Fitting a minibinder to a ParB/Sulfiredoxin domain-containing protein

The surface that the binder covered was a largely helical patch of a ParB/Sulfiredoxin domain-containing protein, where nonpolar side chains lay among basic residues and neighboring loops. The 63-residue binder met it mainly with its second and third helices. All structures and binding outcomes here were computed, and none was measured.

Target sequence: MKEIHLSADQIITLSDYPPHHEQCLKIYFRIFQNGRGRIVPPVPVIHISTGIPFTKAHGKRAEKYNGLLTAFLESHPRAQYFLLDGTHRTTAAALTHNKVPVLLFKVDKDIKEARKLVEQGELFSLTAGGNSIKEAIKTLEKHFLKAMSFQTVIEKTERMVSEKVLPPYMTNFYNQK

Starting binder: MQEKLEKLFEKAMEATSPEELKKYAKRVLSLYEEYPDELDFDRAEEMIEMIQKHYEKLEEEEQ

Predicted complex (target, then binder):
């Protein structure tokens, strides 16, 4: 399982807003600001070719959801990776104009290996997605059906900056670059 | 939980290669993500600064 690096506009992030733990965000911000994130644990992602969290449910809400997802992907051709976890790390990378270190899940074996590393203390907690790609995609579907919205890491970060929900030292740094 | 964190920090500072240091640094960061209410964040900033400086030193020595 290899670590790769993605730009903040390539990653479709989770809907939580703003990040609920400022201290964790500050730690990652400092690491990216001073060291380009080389010691940061990578965040788990799934590429759209592995699966897209469309719903098979029936009704107007399901049709609206699938329509929103389709429209989002069409308007964001670079956004091809769904984030499973790690919203603080992705926000910190975006705030500091760094690429995000990611673990790409392609097959069930990748998830099983990642959970083994968590159990050994060599990776952060991986709470989303169960033990298979299918379960991970279902978890994303449930999450986004509740949210009914999609955004990239960079869009969410720019929203945080413009709405002034971050400490000034972070937004000042972001705006100087 | 703080005792486990301090032992991981010691291993990171004893690392002799960038890869070994990254292994332990990732574990330190994982603990802060998992147990944010049980750990000392003032100490965290100090640890991370020292780890990053050590990492840069090890990379220079490897080149």
């Amino acid at each position: 399982m290899k670590e790769i690096h993605l730009s903040a506009d390539q990653i479709i992030t989770l809907s939580d807003y703003p990040p609920h733990h400022e201290q964790c965000l500050k730690i990652y911000f400092r690491i990216f600001q001073n060291g380009r994130g080389r010691i940061v644990p990578p965040v788990p992602v799934i590429h759209i070719s592995t699966g897209i969290p469309f719903t098979k449910a029936h009704g107007k809400r399901a049709e609206k959801y699938n329509g929103l997802l389709t429209a989002f992907l069409e308007s964001h051709p670079r956004a091809q990776y769904f984030l499973l976890d790690g919203t603080h790390r992705t926000t910190a990378a975006a705030l500091t104009h760094n690429k995000v270190p990611v673990l790409l899940f392609k097959v069930d074996k990748d998830i099983k290996e990642a959970r083994k590393l968590v159990e050994q203390g060599e990776l952060f907690s991986l709470t989303a997605g169960g033990n298979s790609i299918k379960e991970a995609i279902k978890t994303l579907e449930k999450h986004f059906l509740k949210a009914m919205s999609f955004q990239t890491v960079i869009e969410k970060t720019e929203r945080m900056v413009s709405e002034k929900v971050l400490p000034p030292y972070m937004t000042n740094f972001y705006n100087q670059k | 939980m703080q005792e486990k964190l301090e032992k991981l920090f010691e291993k990171a500072m004893e690392a002799t290669s960038p890869e070994e240091l990254k292994k332990y640094a990732k574990r330190v960061l994982s603990l802060y993500e998992e147990y944010p209410d049980e750990l000392d964040f003032d100490r965290a900033e100090e640890m991370i600064e020292m780890i990053q400086k050590h990492y840069e030193k090890l990379e220079e020595e490897e080149q």

Each round mutated the running best, at first the starting binder, and was compared with it.

In the first round, aspartate 37 to asparagine left predicted binding unchanged. Either side chain, sitting in a binder loop, only grazed the target's His21, so the charge appeared to matter little. The mutation was not kept.

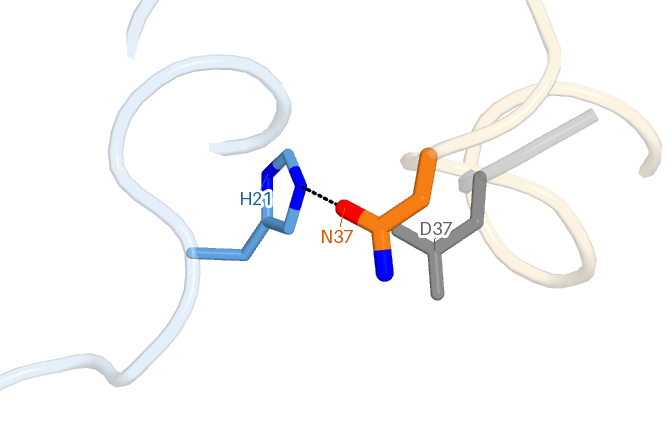
Aspartate 37 to asparagine near the target's His21, with the old side chain gray, the new one orange and target residues blue. These views use one predicted model apiece and draw its polar contacts as dashes; the description keeps to bonds found in a majority of the models.

Leucine 21 to lysine, in the second helix, was predicted to bind more loosely and was dropped. The leucine had only brushed the target's Ile39, yet the variant could not be placed reliably. So faint a contact did not explain the loss, though the leucine may have supported the binder's fold.

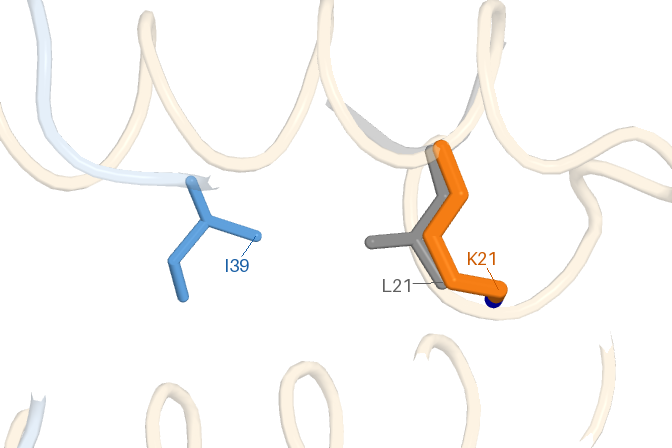
Leucine 21 to lysine, with the target's Ile39.

Predicted affinity for the glutamate 59 to alanine variant stayed about the same, and the glutamate remained. Its salt bridge from the third helix to the target's Arg38 disappeared, but the binder's Glu56 took over that partner, perhaps compensating.

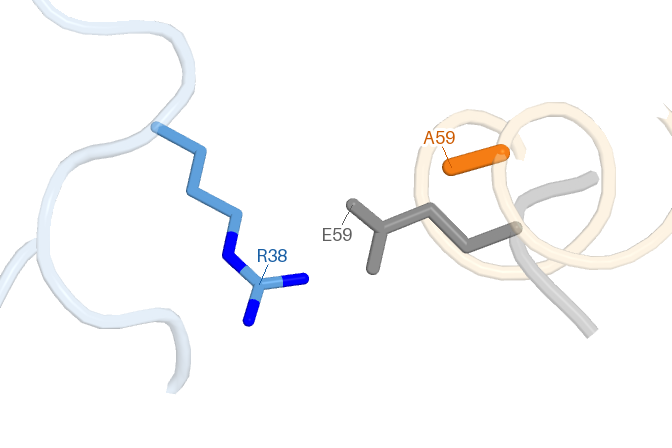
Glutamate 59 to alanine, with the target's Arg38.

With arginine 27 to serine, modelled binding held steady. The arginine had reached from the second helix to the target's Gly121 and Glu122, hydrogen bonding to the glycine backbone, whereas serine scarcely reached Gly121. These contacts seemed dispensable, but the running best stood.

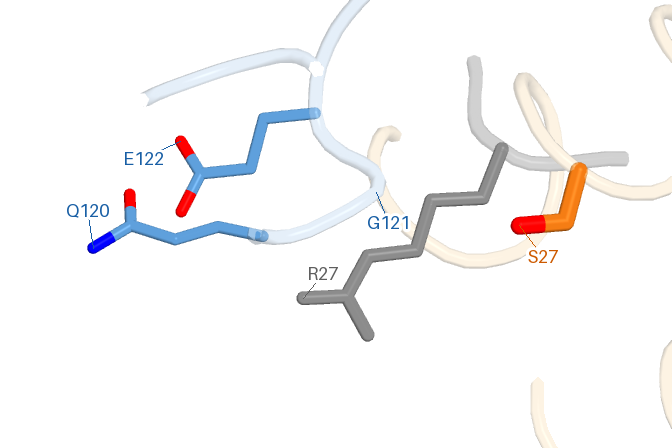
Arginine 27 to serine, beside the target's Gln120, Gly121 and Glu122.

Glutamine 52 to methionine seemed to help predicted binding, and the variant became the running best. Methionine preserved the third helix's contact with the target's Ile31 and extended to Arg36, while the binder's Glu49 and Glu56 formed salt bridges with the target's Arg30 and Arg36, respectively. A flexible, nonpolar chain plausibly suited the isoleucine and the arginine's hydrocarbon stem better than an amide did.

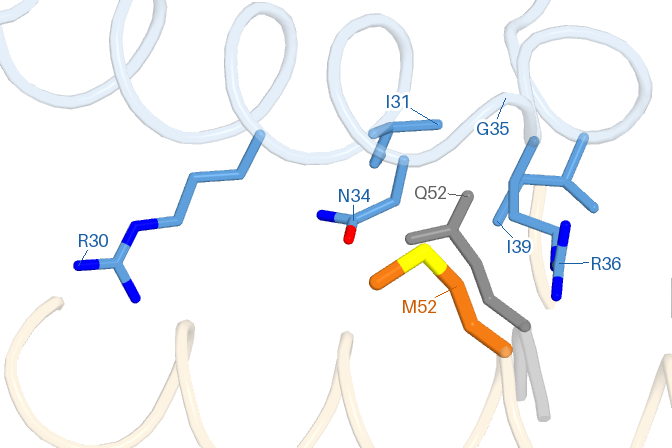
Glutamine 52 to methionine, among target residues including Ile31 and Arg36.

Proline 18 to serine made no appreciable difference to computed binding and was set aside. Neither residue made lasting contact with the target from this position in the second helix.

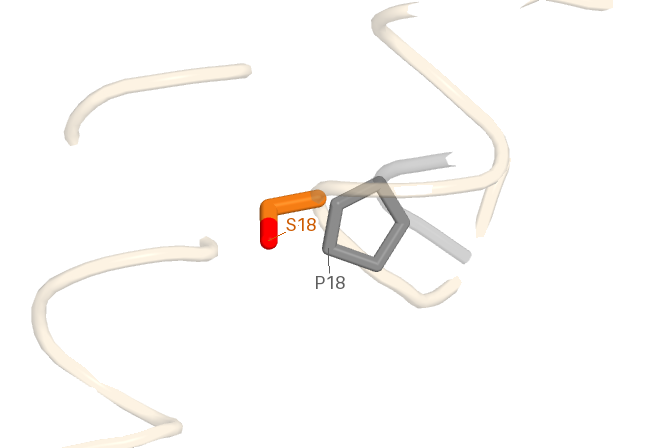
Proline 18 to serine, with no target residue near enough to draw.

The next round paired lysine 26 to arginine with proline 36 to valine, giving a probably tighter binder in the model, and both were carried forward. Like the lysine, the arginine lay along the target's Ile39, Val40 and Pro41, but it added a salt bridge to Glu3 and hydrogen bonds to the backbone of Arg38 and Val40, as a guanidinium group is well equipped to do. In the binder's loop, valine kept proline's contact with the target's His21 and also reached Cys24. Neither mutation could be credited separately.

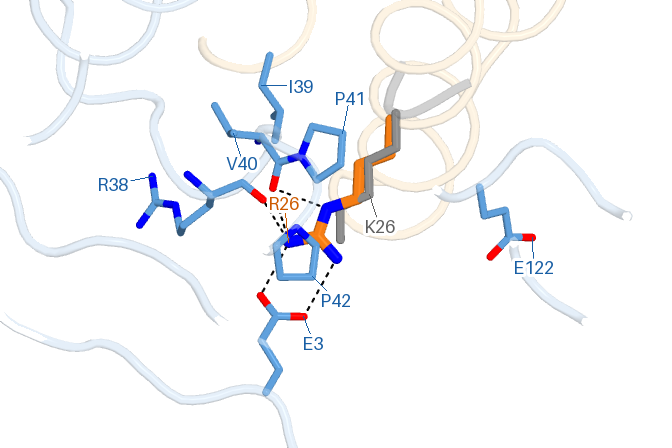
Lysine 26 to arginine, with target residues including Glu3 and Arg38 through Pro42.

Predicted affinity for the methionine 52 to phenylalanine variant fell sharply, so methionine stayed. The ring lay against the target's Arg36, Arg38 and Ile39 but gave up Ile31, and the binder's Glu49 switched from the target's Arg30 to Arg36. A rigid ring apparently could not settle where the flexible chain had.

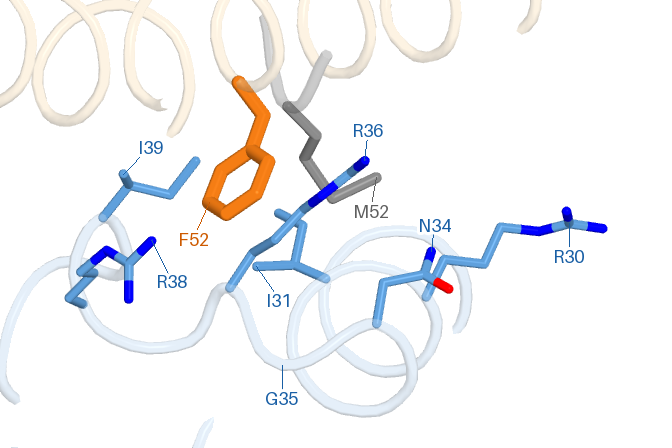
Methionine 52 to phenylalanine, among target residues including Ile31, Arg36, Arg38 and Ile39.

With leucine 29 to asparagine, modelled binding improved, and the mutation was adopted. Leucine had nestled among the target's Tyr28, Ile31, Ile39 and Pro41. Asparagine retained Pro41 and hydrogen bonded to the backbone of Ile39, while its own backbone bonded to Tyr28. The binder's Tyr32 also gained contact with the target's Tyr28, and its Glu33 a hydrogen bond to the target's His88, although its Arg26 lost Val40. This nonpolar-looking site evidently offered polar partners as well.

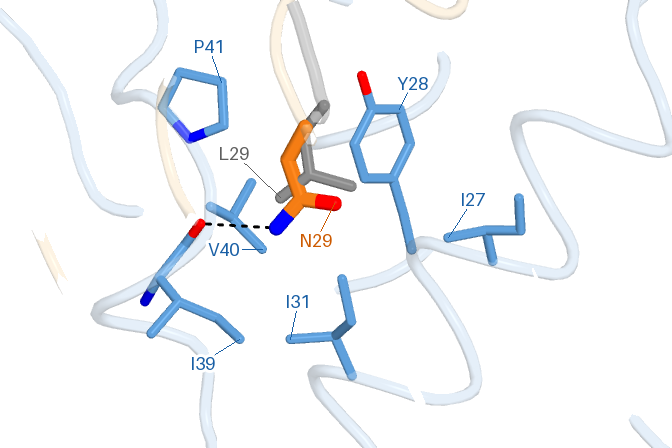
Leucine 29 to asparagine, among target residues including Tyr28, Ile39 and Pro41.

Phenylalanine 41 to tyrosine seemed to hurt predicted binding and was discarded. Both rings, projecting from the third helix, rested against the target's Gln23, Cys24 and Ile27, and the hydroxyl gained no hydrogen bond. The binder's Tyr32 and Glu33 lost their newly acquired contacts, suggesting a small displacement.

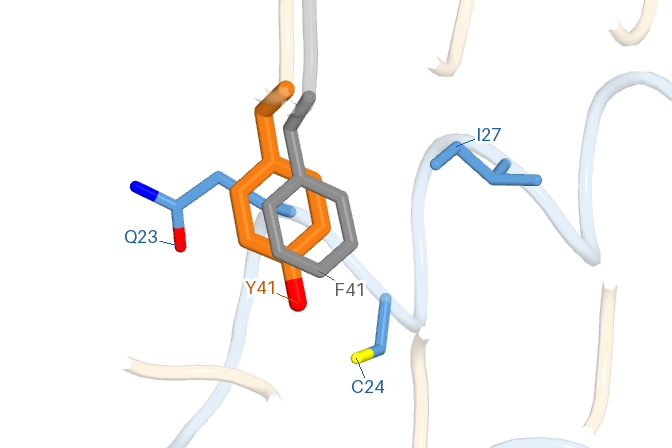
Phenylalanine 41 to tyrosine, against the target's Gln23, Cys24 and Ile27.

Together, glutamate 33 to isoleucine, glutamate 34 to serine and tyrosine 55 to leucine greatly weakened predicted binding, and none was kept. The variant had no dependable docked position. On the target, the first glutamate had bonded to His88 and Arg89, the second to Ser125 and the tyrosine to Arg38. Losing this polar network was a plausible cause, though no single mutation could be blamed.

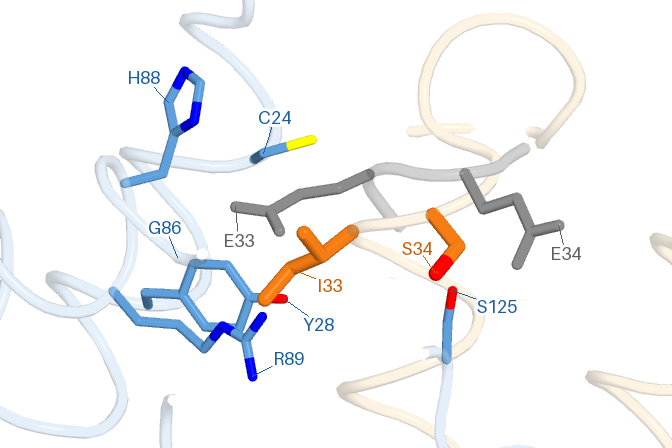
Glutamate 33 to isoleucine and glutamate 34 to serine, overlaid on the earlier pose near target residues including His88, Arg89 and Ser125.

Alanine 25 to leucine was expected to bind far more loosely than the running best and was rejected. Alanine had held its methyl group against the target's Ile39, and with leucine the model found no convincing arrangement. The second helix probably lay too close to the target here to admit more bulk.

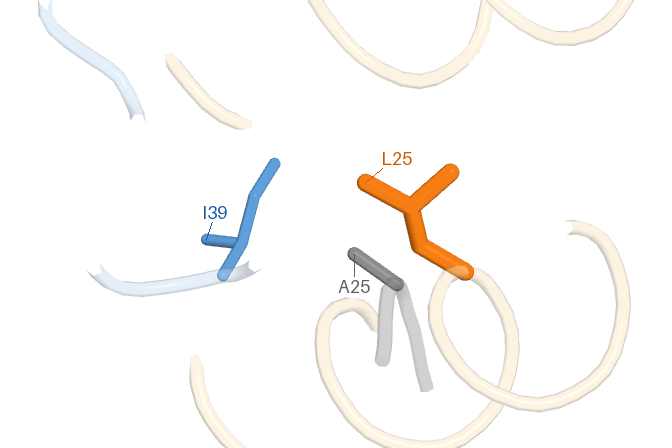
Alanine 25 to leucine, with the target's Ile39.

Predicted affinity for the variant combining glutamate 49 to aspartate and methionine 52 to arginine dropped steeply, and it was abandoned. Its placement was uncertain, leaving only the old contacts as a guide. The shorter acid may have fallen short of the target's Arg30, while the arginine would have brought positive charge beside the target's Ile31 and Arg36. Either could have been responsible.

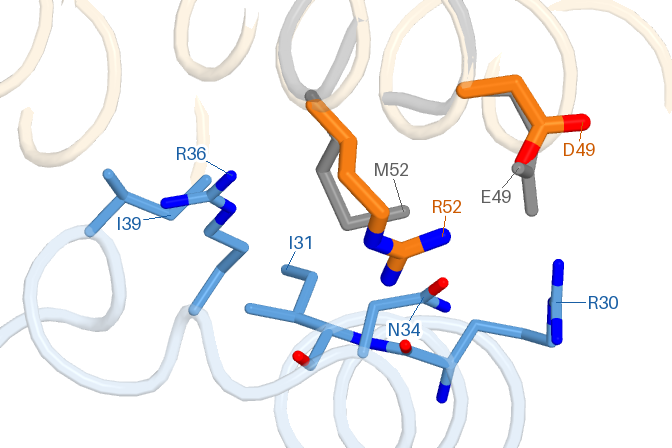
Methionine 52 to arginine and glutamate 49 to aspartate, overlaid on the earlier pose near target residues including Arg30, Ile31 and Arg36.

With asparagine 29 to leucine and tyrosine 55 to leucine, modelled binding was roughly level, and the running best stood. The binder's Leu29 recovered its nonpolar contacts at the expense of hydrogen bonds. Its Leu55 only skimmed the target's Arg36, Arg38 and Ile39, which tyrosine had engaged. The contacts did not explain the tie, but it suggested that the glutamate mutations had contributed to the earlier triple variant's loss.

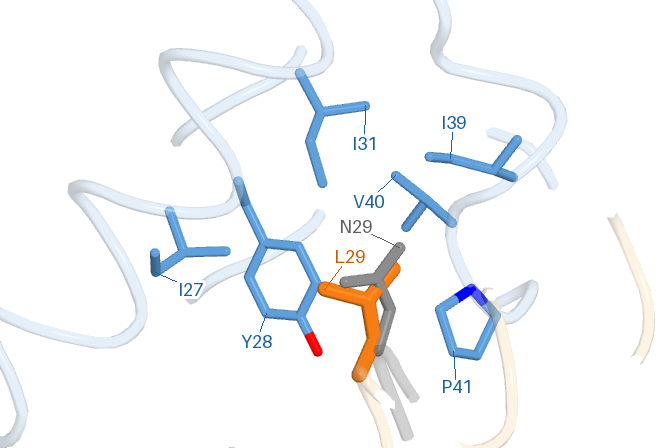
Asparagine 29 to leucine, among target residues including Tyr28, Ile31, Ile39 and Pro41.

Alanine 25 to phenylalanine seemed to hurt predicted binding badly, and alanine was retained. The ring reached the target's Ile31 as well as Ile39, but the binder's Arg26 and Asn29 lost hydrogen bonds to the target's Arg38 and Tyr28, respectively. As with leucine, added bulk probably disturbed the helix's close approach.

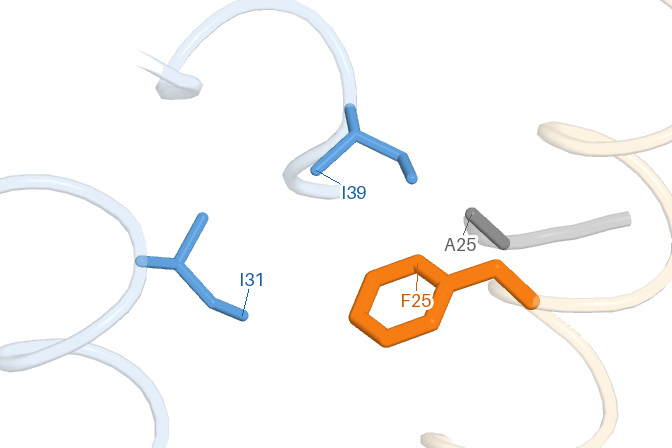
Alanine 25 to phenylalanine, beside the target's Ile31 and Ile39.

Lysine 22 to valine, glutamate 34 to glutamine and isoleucine 48 to valine jointly strengthened predicted binding and entered the running best. The first valine settled against the target's Arg38, which the like-charged lysine had only grazed. Glutamine kept the hydrogen bond to the target's Ser125 and fitted more closely against it, while the second valine preserved contact with the target's Ile27 and Ile31. The binder's Asp42 and Glu45 also gained hydrogen bonds to the target's Gln23. The gain could not be apportioned.

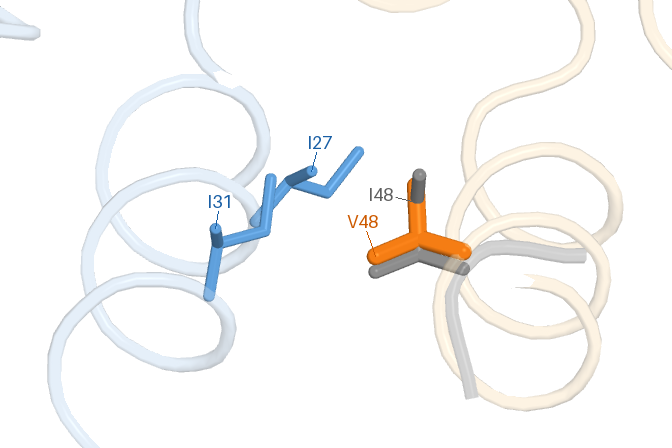
Isoleucine 48 to valine, against the target's Ile27 and Ile31.

Tyrosine 32 to asparagine, phenylalanine 41 to leucine and methionine 52 to valine gave a probably much looser binder in the model, and none was adopted. Asparagine gave up tyrosine's contacts with the target's Cys24, Ile27 and Tyr28. Leucine kept only the target's Gln23, and valine no longer reached its Ile31. Together, the smaller side chains appeared to uncover the target's nonpolar face.

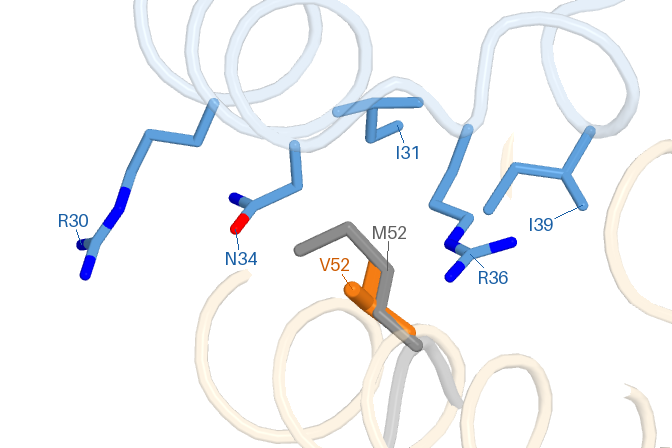
Methionine 52 to valine, among target residues including Ile31, Asn34 and Arg36.

The best design overall came from the sixteenth round. It carried Val22, Arg26, Asn29, Gln34, Val36, Val48 and Met52, had a confidently modelled interface, and was predicted to bind far better than the starting binder.

Final binder: MQEKLEKLFEKAMEATSPEELVKYARRVNSLYEQYVDELDFDRAEEMVEMIMKHYEKLEEEEQ

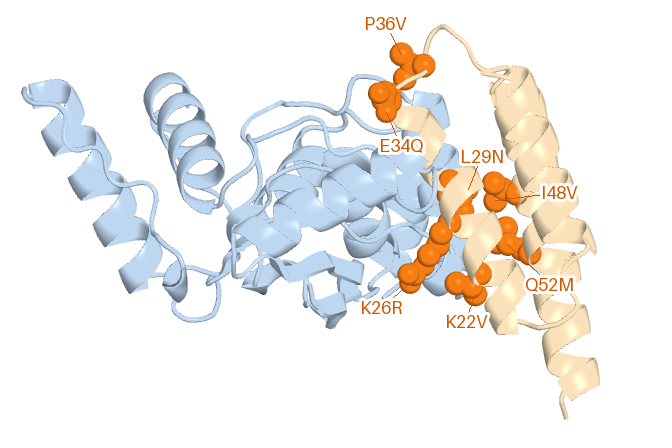
The whole final complex, with the target pale blue, the binder pale orange and side chains that differ from the start as orange spheres.

The predictions favored covering the target's Cys24, Ile27, Tyr28 and Ile31 with the binder's Tyr32, Phe41, Val48 and Met52, and keeping the binder's Ala25 small against the target's Ile39. Around that core, the favored design used arginine at 26 and asparagine at 29 to bond to the target's backbone, and acids at 33, 45 and 49 to meet the target's Arg89, Lys26 and Arg30, although those acids were never tested singly. Binder positions 18, 27, 37 and 59 tolerated the substitutions tried. The predictions disfavored bulk at 25, lysine at 21, a hydroxyl on the ring at 41 and phenylalanine at 52, as well as combinations that put arginine at 52, stripped the polar network around 33 or shrank the nonpolar core.